# Nanobody substitutions against a Rieske protein

The target is a Rieske 2Fe-2S domain-containing protein from an Acidobacteriota bacterium.

Target sequence, possibly a single domain: MSDKRLYKIATKDEIKPGSGKSVNVGRDTIAIFNFDGEFYALDDLCPHRGAPLCEGFLDAGKVFCPWHCFDFNLKTGESETIPSMRVQAYELKIDGDDIYLLY

Starting nanobody, numbered sequentially like the target: QVQLVESGGGLVQAGDSLTLSCAASGRTSSINTLGWFRQHPGKEREFVASIRVSRGRTYYADSVKGRFTISRDDVKNMVYLQMNSLKPEDTAVYYCAAADPSYLGGEYEIKEYWGQGTQVTVSS

Backbone model:
Amino acid sequence: MSDKRLYKIATKDEIKPGSGKSVNVGRDTIAIFNFDGEFYALDDLCPHRGAPLCEGFLDAGKVFCPWHCFDFNLKTGESETIPSMRVQAYELKIDGDDIYLLY
Amino acid sequence: QVQLVESGGGLVQAGDSLTLSCAASGRTSSINTLGWFRQHPGKEREFVASIRVSRGRTYYADSVKGRFTISRDDVKNMVYLQMNSLKPEDTAVYYCAAADPSYLGGEYEIKEYWGQGTQVTVSS
Repeated sequence: MSDKRLYKIATKDEIKPGSGKSVNVGRDTIAIFNFDGEFYALDDLCPHRGAPLCEGFLDAGKVFCPWHCFDFNLKTGESETIPSMRVQAYELKIDGDDIYLLY
Repeated sequence: QVQLVESGGGLVQAGDSLTLSCAASGRTSSINTLGWFRQHPGKEREFVASIRVSRGRTYYADSVKGRFTISRDDVKNMVYLQMNSLKPEDTAVYYCAAADPSYLGGEYEIKEYWGQGTQVTVSS
């Protein structure tokens, strides 16, 4: 039986288009992104040195690590440039202006 | 092939400012990002700030945003960290770092170069 729960983690207006915000849920730091009005969630820490992905550049459905400049797909957390590198992607539920994380 | 030497660390009071410098030398033409990391006693190194070589875009960890500024001098091959409004929590060894994400033999390799570190101690 799944133990995942919904956590309200932000409102839409807290995250401007083209930017991200980090939140702490349990033991994890999670980056929430607004890309073209759609919201995505990934682990915030880049696998190499823990650079915060929430501060990364957004383009073409990807976020780019602030340290290495390598990409992560906003939907899947997978890197096109380095296929063995990925971060955990999370499901979001939107209810009105509220953003919930399934954690 | 790339050497990084930090300077400017020391003992300061809470609220003070301090500028760290890092001199880069050697084969720097393939470096795409320069940055600063720090290591608190008993902890792993953590990201502080970075600057892209090509267009100068900067990134900061949340804990230093608005207080720290990274900058670069291309002519002198220097990178700087201006640290304002210092807090005791900023006490750490600060490392200059350089990233070279090179393509080798069908795989990307990430080469990282690190300085020896400079101690910053902030007393209350």

All structures and substitution effects described here are computed predictions, not measurements.

## Candidate 1

What does E112Q, which removes a negative charge from the nanobody's CDR3, do to the starting design?

Result: It scores below the start, which remains the working design. Neither sequence is placed reliably on the target, so no contacts can explain the difference.

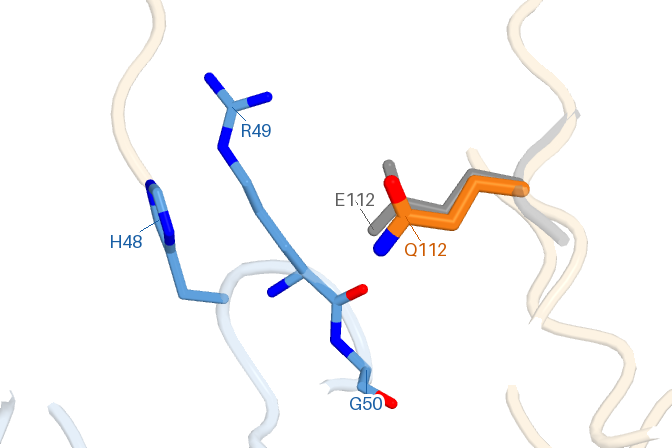
E112Q near target His48, Arg49 and Gly50, with the old binder overlaid on the new pose; close-ups show old side chains in gray, new ones in orange and target residues in blue. Each close-up shows one of several predicted models, with close polar atoms joined by dashes; a bond that most other predictions lack is treated as absent in the text.

## Candidate 2

How does the nanobody fare with R52S in CDR2 and P101G in CDR3?

Result: The predicted effect is negative, and neither substitution is kept. The pair removes a long charged side chain and frees a stretch of backbone, but the pose is uncertain both before and after, leaving the cause unknown.

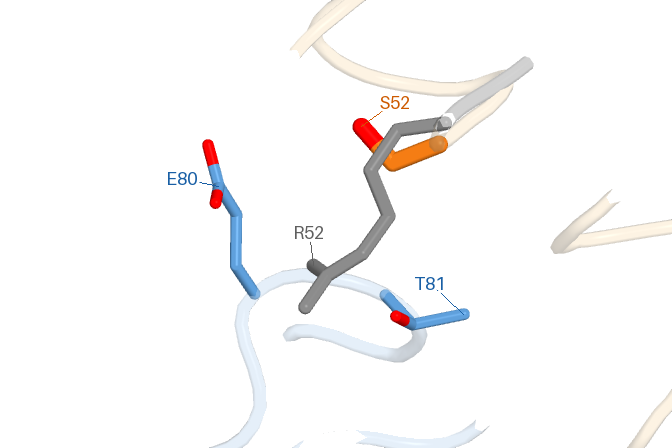
R52S near target Glu80 and Thr81, with the old binder overlaid on the new pose.

## Candidate 3

What happens when Y59A trims an aromatic side chain in CDR2 to a methyl group?

Result: Predicted affinity rises sharply, and this candidate becomes the working design. The nanobody now has a credible pose, with its Ala59 resting against the target's helical Glu55 and loop residue Pro66. Tyrosine may have been too bulky to let CDR2 approach this surface, although the starting pose is too uncertain to show a clash.

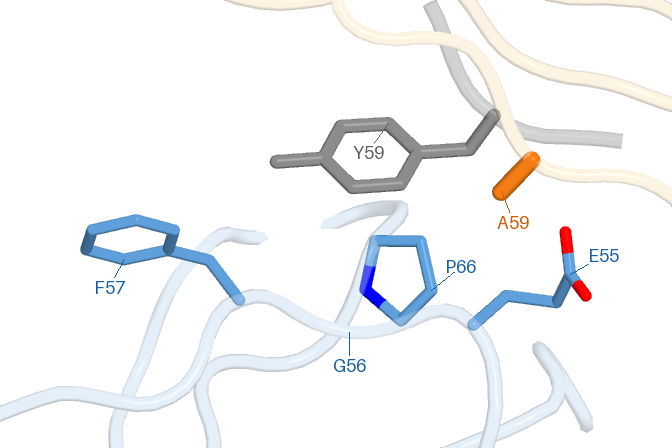
Y59A with target Glu55, Gly56, Phe57 and Pro66.

## Candidate 4

What follows from making S50D and R52S together in CDR2?

Result: The candidate scores far below the working design and is dropped. Before the change, the nanobody's Ser50 hydrogen-bonds to the backbone of target Pro66 and lies against Trp67, while its Arg52 leans on target Cys69. Afterwards no reliable pose remains. A charged aspartate probably suits the Pro66 backbone poorly compared with a hydroxyl that can donate a hydrogen bond, but the two substitutions cannot be separated.

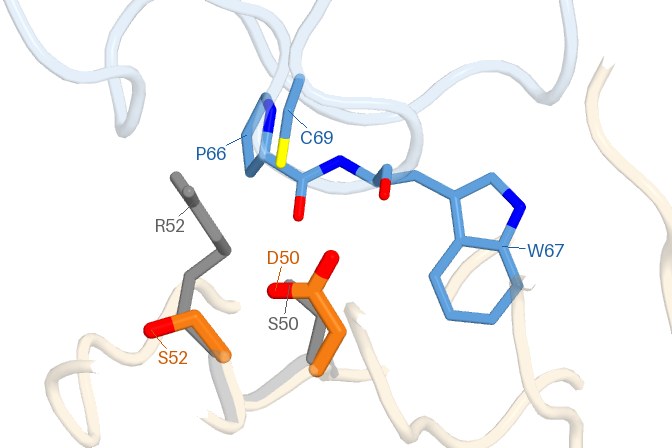
S50D and R52S overlaid on the earlier design's pose, with target Pro66, Trp67 and Cys69.

## Candidate 5

How does R52N in CDR2, paired with P101I in CDR3, compare with the working design?

Result: It comes out ahead in the prediction, and both substitutions join Y59A in the working design. Where the nanobody's Pro101 had no consistent contact, Ile101 sits against target His68. Its Asn52 only grazes target Cys69, which Arg52 met more fully. Nanobody Ser50 also loses its packing against target Trp67, as does nanobody Lys65 against target Glu55.

Nonpolar contact with the histidine ring plausibly outweighs these losses, though neither substitution is tested alone.

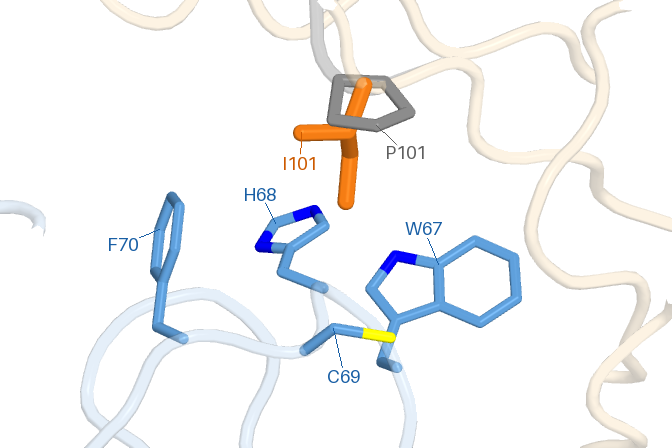
P101I with target Trp67, His68, Cys69 and Phe70.

## Candidate 6

What is the effect of two adjacent aspartates in CDR1, L34D and G35D?

Result: The pair is predicted to be severely damaging and is discarded. The nanobody's Leu34 and Gly35 make only glancing contact with target Trp67, yet replacing them leaves no dependable pose. Charges may be unwelcome beside the large indole ring. Position 34 also typically points into a nanobody's core, so an aspartate there could disturb the fold.

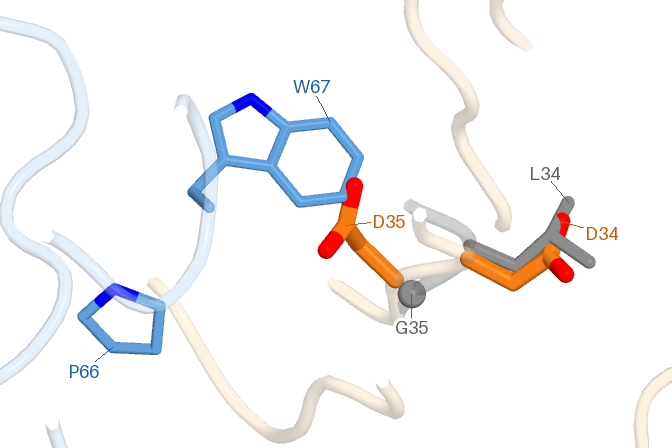
G35D and L34D overlaid on the earlier design's pose, with target Pro66 and Trp67.

## Candidate 7

Where do T33M in CDR1 and R57Y in CDR2 leave the design?

Result: Predicted affinity falls steeply, and the working design stands. The nanobody's Thr33 both lies against target Trp67 and hydrogen-bonds to its backbone, whereas Met33 keeps only the packing. Its Arg57 hydrogen-bonds to the backbone of target Glu55 and Gly56 and rests on Phe57, whereas Tyr57 finds no lasting partner.

Nanobody Ser50 regains contact with target Trp67, evidently too little to compensate. The lost backbone hydrogen bonds are a likely cause, and either site could contribute.

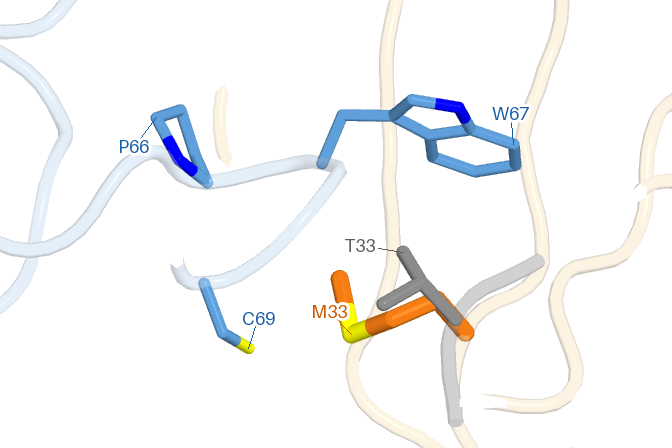
T33M with target Pro66, Trp67 and Cys69.

## Candidate 8

How does G35Y, which puts an aromatic ring into CDR1, change the prediction?

Result: The predicted effect is strongly negative, so the nanobody keeps Gly35. The glycine just brushes target Trp67, and with tyrosine the nanobody cannot be placed with confidence. Having no side chain at this position probably leaves room for the target's indole. That would also fit the outcome with aspartate in candidate 6.

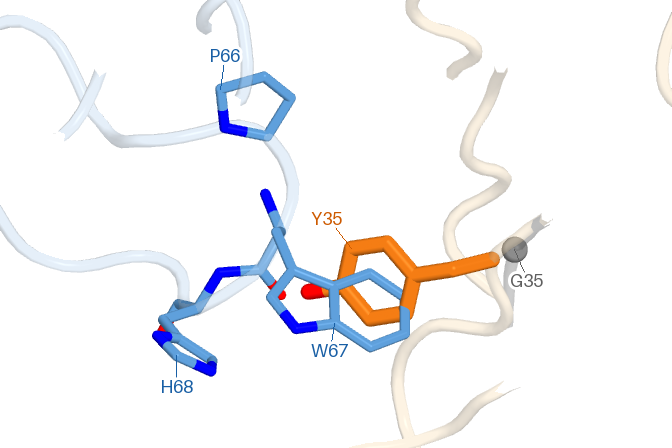
G35Y overlaid on the earlier design's pose, with target Pro66, Trp67 and His68.

## Candidate 9

What does T33V do by exchanging a hydroxyl for a methyl group in CDR1?

Result: This candidate comes out behind in the prediction and is not kept. The nanobody's Val33 still lies against target Trp67 but cannot make threonine's hydrogen bond to that residue's backbone. New packing of nanobody Lys65 on target Glu55, and of nanobody Ile101 on target Cys69, does not make up the difference. Because valine and threonine have nearly the same shape, the comparison suggests that the hydroxyl itself matters.

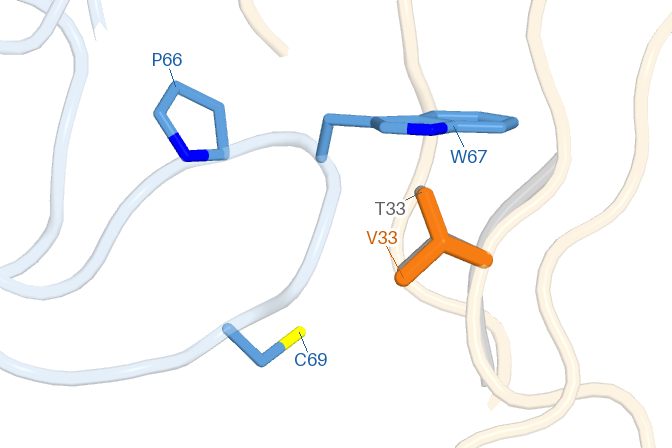
T33V with target Pro66, Trp67 and Cys69.

## Candidate 10

What comes of combining T33I in CDR1 with I101N in CDR3?

Result: The combination scores far below the working design, which is unchanged. The nanobody's Ile33 contacts target Trp67 and now Cys69, but loses the hydrogen bond to the Trp67 backbone. Its Asn101 trades isoleucine's packing on target His68 for a hydrogen bond to that residue's backbone. The outcome is consistent with a preference for a polar residue at 33 and a nonpolar one at 101, without showing how much each matters.

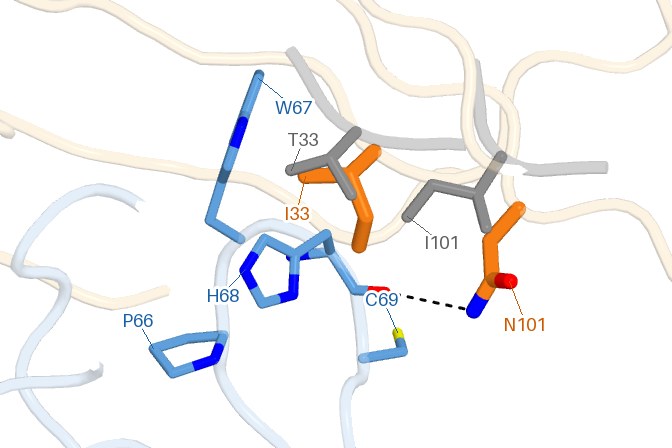
T33I and I101N with target Pro66, Trp67, His68 and Cys69.

## Candidate 11

How does the design respond to T33Q in CDR1 and A99W in CDR3?

Result: Predicted affinity falls a long way, and both substitutions are set aside. The nanobody's Thr33 and Ala99 both sit against target Trp67, and with the larger pair no convincing pose emerges. Glutamine can form hydrogen bonds, but its length may prevent it from reproducing threonine's bond to the target backbone. Tryptophan is far bigger than alanine, so crowding at either position is plausible.

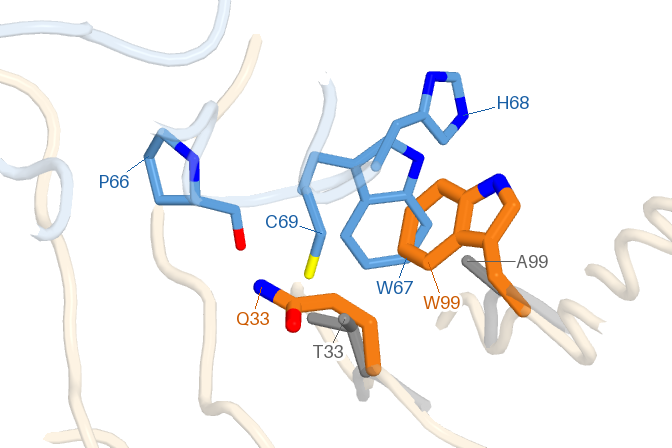
T33Q and A99W overlaid on the earlier design's pose, with target Pro66, Trp67, His68 and Cys69.

## Candidate 12

What do two alanines, L34A in CDR1 and S50A in CDR2, do to the prediction?

Result: The predicted effect is negative, and neither is carried forward. The nanobody's Ala34 skims target Trp67 much as leucine does. Its Ala50 lightly touches target Pro66 and Trp67 but lacks serine's hydrogen bond to the Pro66 backbone. That missing bond is the clearest change at the interface, although shrinking Leu34 could also loosen the nanobody's core.

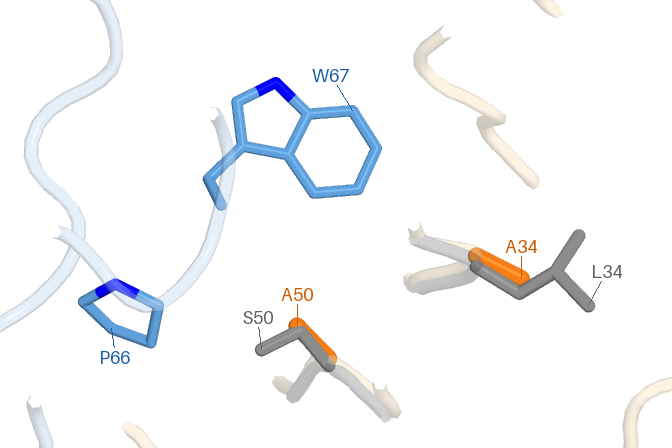
S50A and L34A with target Pro66 and Trp67.

## Candidate 13

How does A99L, a larger aliphatic side chain in CDR3, perform?

Result: It scores below the working design, so Ala99 stays. The nanobody's Leu99 keeps alanine's contact with target Trp67 and extends to His68, while its Glu112 gains a hydrogen bond to target His48. However, nanobody Ile110 loses its hold on target His68. Leucine seems to displace an existing partner of the histidine, so its extra reach brings no net benefit.

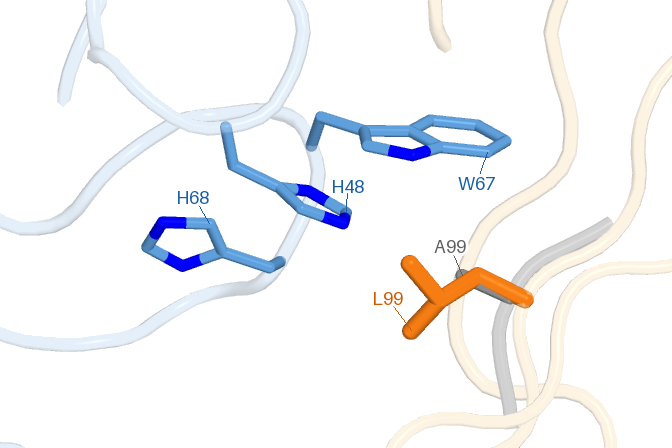
A99L with target His48, Trp67 and His68.

## Candidate 14

What is the outcome of L34V in CDR1 together with I110Y in CDR3?

Result: Predicted affinity falls, and the pair is dropped. At nanobody position 34, the faint contact with target Trp67 is unchanged. The nanobody's Ile110 lies against target His68 and Phe70, whereas Tyr110 lies against His48 and His68 and hydrogen-bonds to Trp67. Losing Phe70 may cost more than the new interactions return, though Val34 could share responsibility.

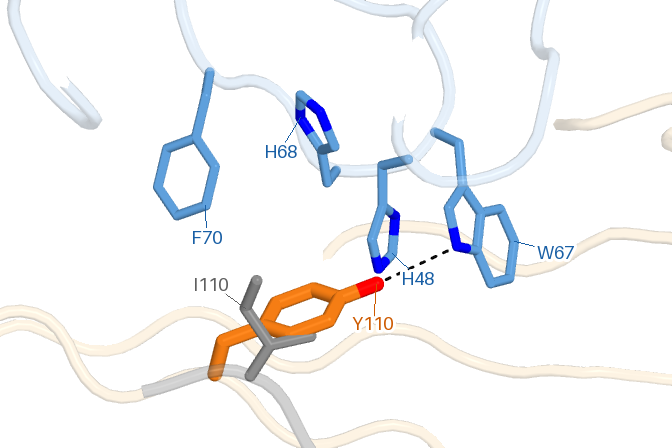
I110Y with target His48, Trp67, His68 and Phe70.

## Candidate 15

What does leucine do at CDR1 position 33, in the single substitution T33L?

Result: It is predicted to be highly damaging, and the nanobody retains Thr33. Threonine's packing and backbone hydrogen bond with target Trp67 give way to an uncertain pose. Leucine lacks the hydroxyl, as valine does, but is also larger and branches farther from the backbone. Its heavier penalty suggests that this site selects for size and shape as well as hydrogen bonding.

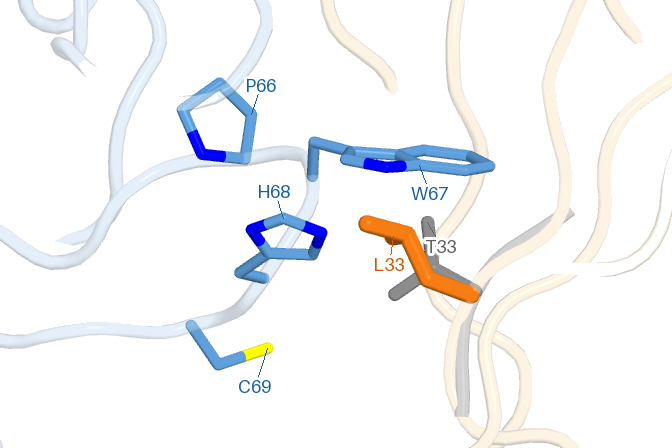
T33L overlaid on the earlier design's pose, with target Pro66, Trp67, His68 and Cys69.

## Candidate 16

How does I110F alone, in CDR3, compare with the working design?

Result: It comes out behind in the prediction and is not adopted. Like tyrosine, the nanobody's Phe110 keeps contact with target His68 and reaches His48, but gives up Phe70. With Leu34 intact, the decline can be assigned to position 110. A branched aliphatic side chain appears to fit between target His68 and Phe70 better than a flat ring.

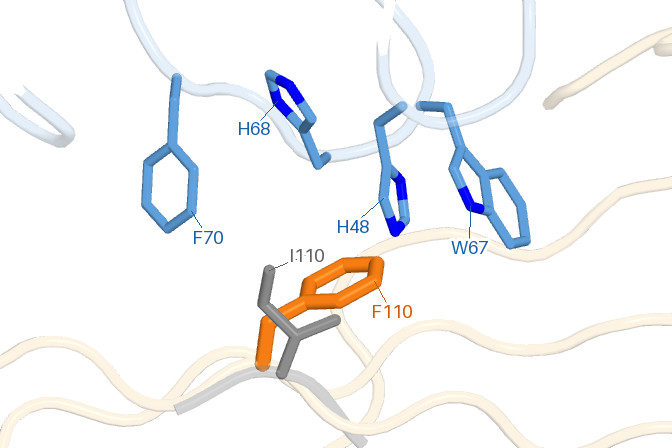
I110F with target His48, Trp67, His68 and Phe70.

## Candidate 17

What happens when R57W in CDR2 and E112Q in CDR3 each remove a charge?

Result: The candidate scores far below the working design and is discarded. The nanobody's Arg57 hydrogen-bonds to the backbone of target Glu55 and Gly56 and rests on Phe57. Its Glu112 forms a salt bridge with target Arg49 and a hydrogen bond with Trp67. With both replaced, no trustworthy pose remains.

Tryptophan is unlikely to reproduce arginine's hydrogen bonds, and neutral glutamine cannot form a salt bridge. E112Q also scores lower in candidate 1, but with no reliable pose, so its share here is unknown.

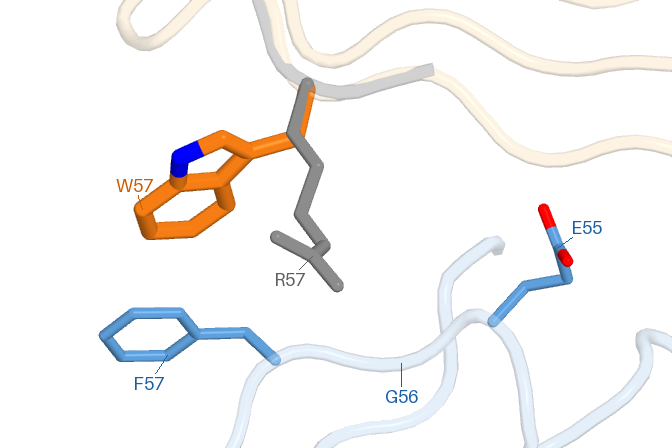
R57W overlaid on the earlier design's pose, with target Glu55, Gly56 and Phe57.

## What this target wants

The best design overall is candidate 5, carrying R52N, Y59A and P101I. It scores far above the start, and its interface is predicted with confidence.

Final nanobody: QVQLVESGGGLVQAGDSLTLSCAASGRTSSINTLGWFRQHPGKEREFVASINVSRGRTAYADSVKGRFTISRDDVKNMVYLQMNSLKPEDTAVYYCAAADISYLGGEYEIKEYWGQGTQVTVSS

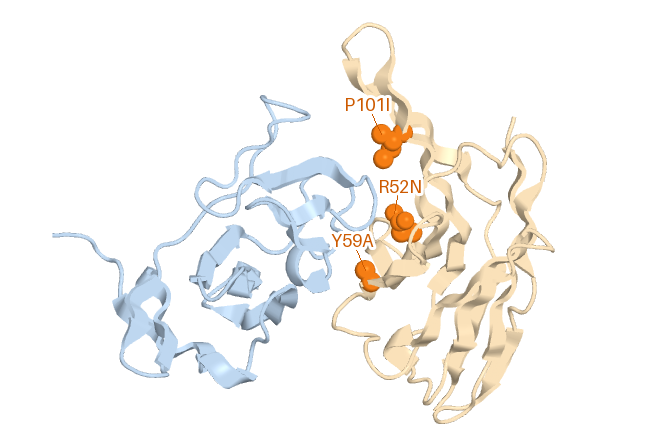
The final complex, with the target in pale blue, the nanobody in pale orange and side chains that differ from the start as orange spheres.

The predictions favor a close fit around target Trp67, using small nanobody residues: Thr33, Gly35, Ala97 and Ala99. They also favor short hydroxyl side chains at nanobody positions 33 and 50, which hydrogen-bond to the backbone of target Trp67 and Pro66, respectively. Beside these, branched nonpolar residues appear to suit the surface, with nanobody Ile101 on target His68 and nanobody Ile110 on His68 and Phe70.

Near target Glu55, the predictions favor alanine over tyrosine at nanobody position 59, the largest gain seen. They also support keeping nanobody Arg57 for the target's Glu55 and Gly56 backbone, and nanobody Glu112 for target Arg49, although at this interface both are changed only alongside other residues.

Several nanobody residues contribute modelled contacts but remain untested, including Ala97. Framework Phe37 meets target Arg49 and Trp67, and framework Phe47 meets target Ala51 and Pro52. The nanobody's Tyr60 backbone and Lys65 side chain engage target Glu55 through a hydrogen bond and a salt bridge, respectively, while its Tyr108 rests on target Thr81.

The predictions disfavor added bulk at nanobody positions 33, 35 and 99, and aromatic rings at 110. Candidates with aspartate at 34, 35 or 50, or an aromatic residue at 57, also score poorly, though always with a second substitution. Above all, the predictions warn against trading an existing hydrogen bond to the target's backbone for extra packing.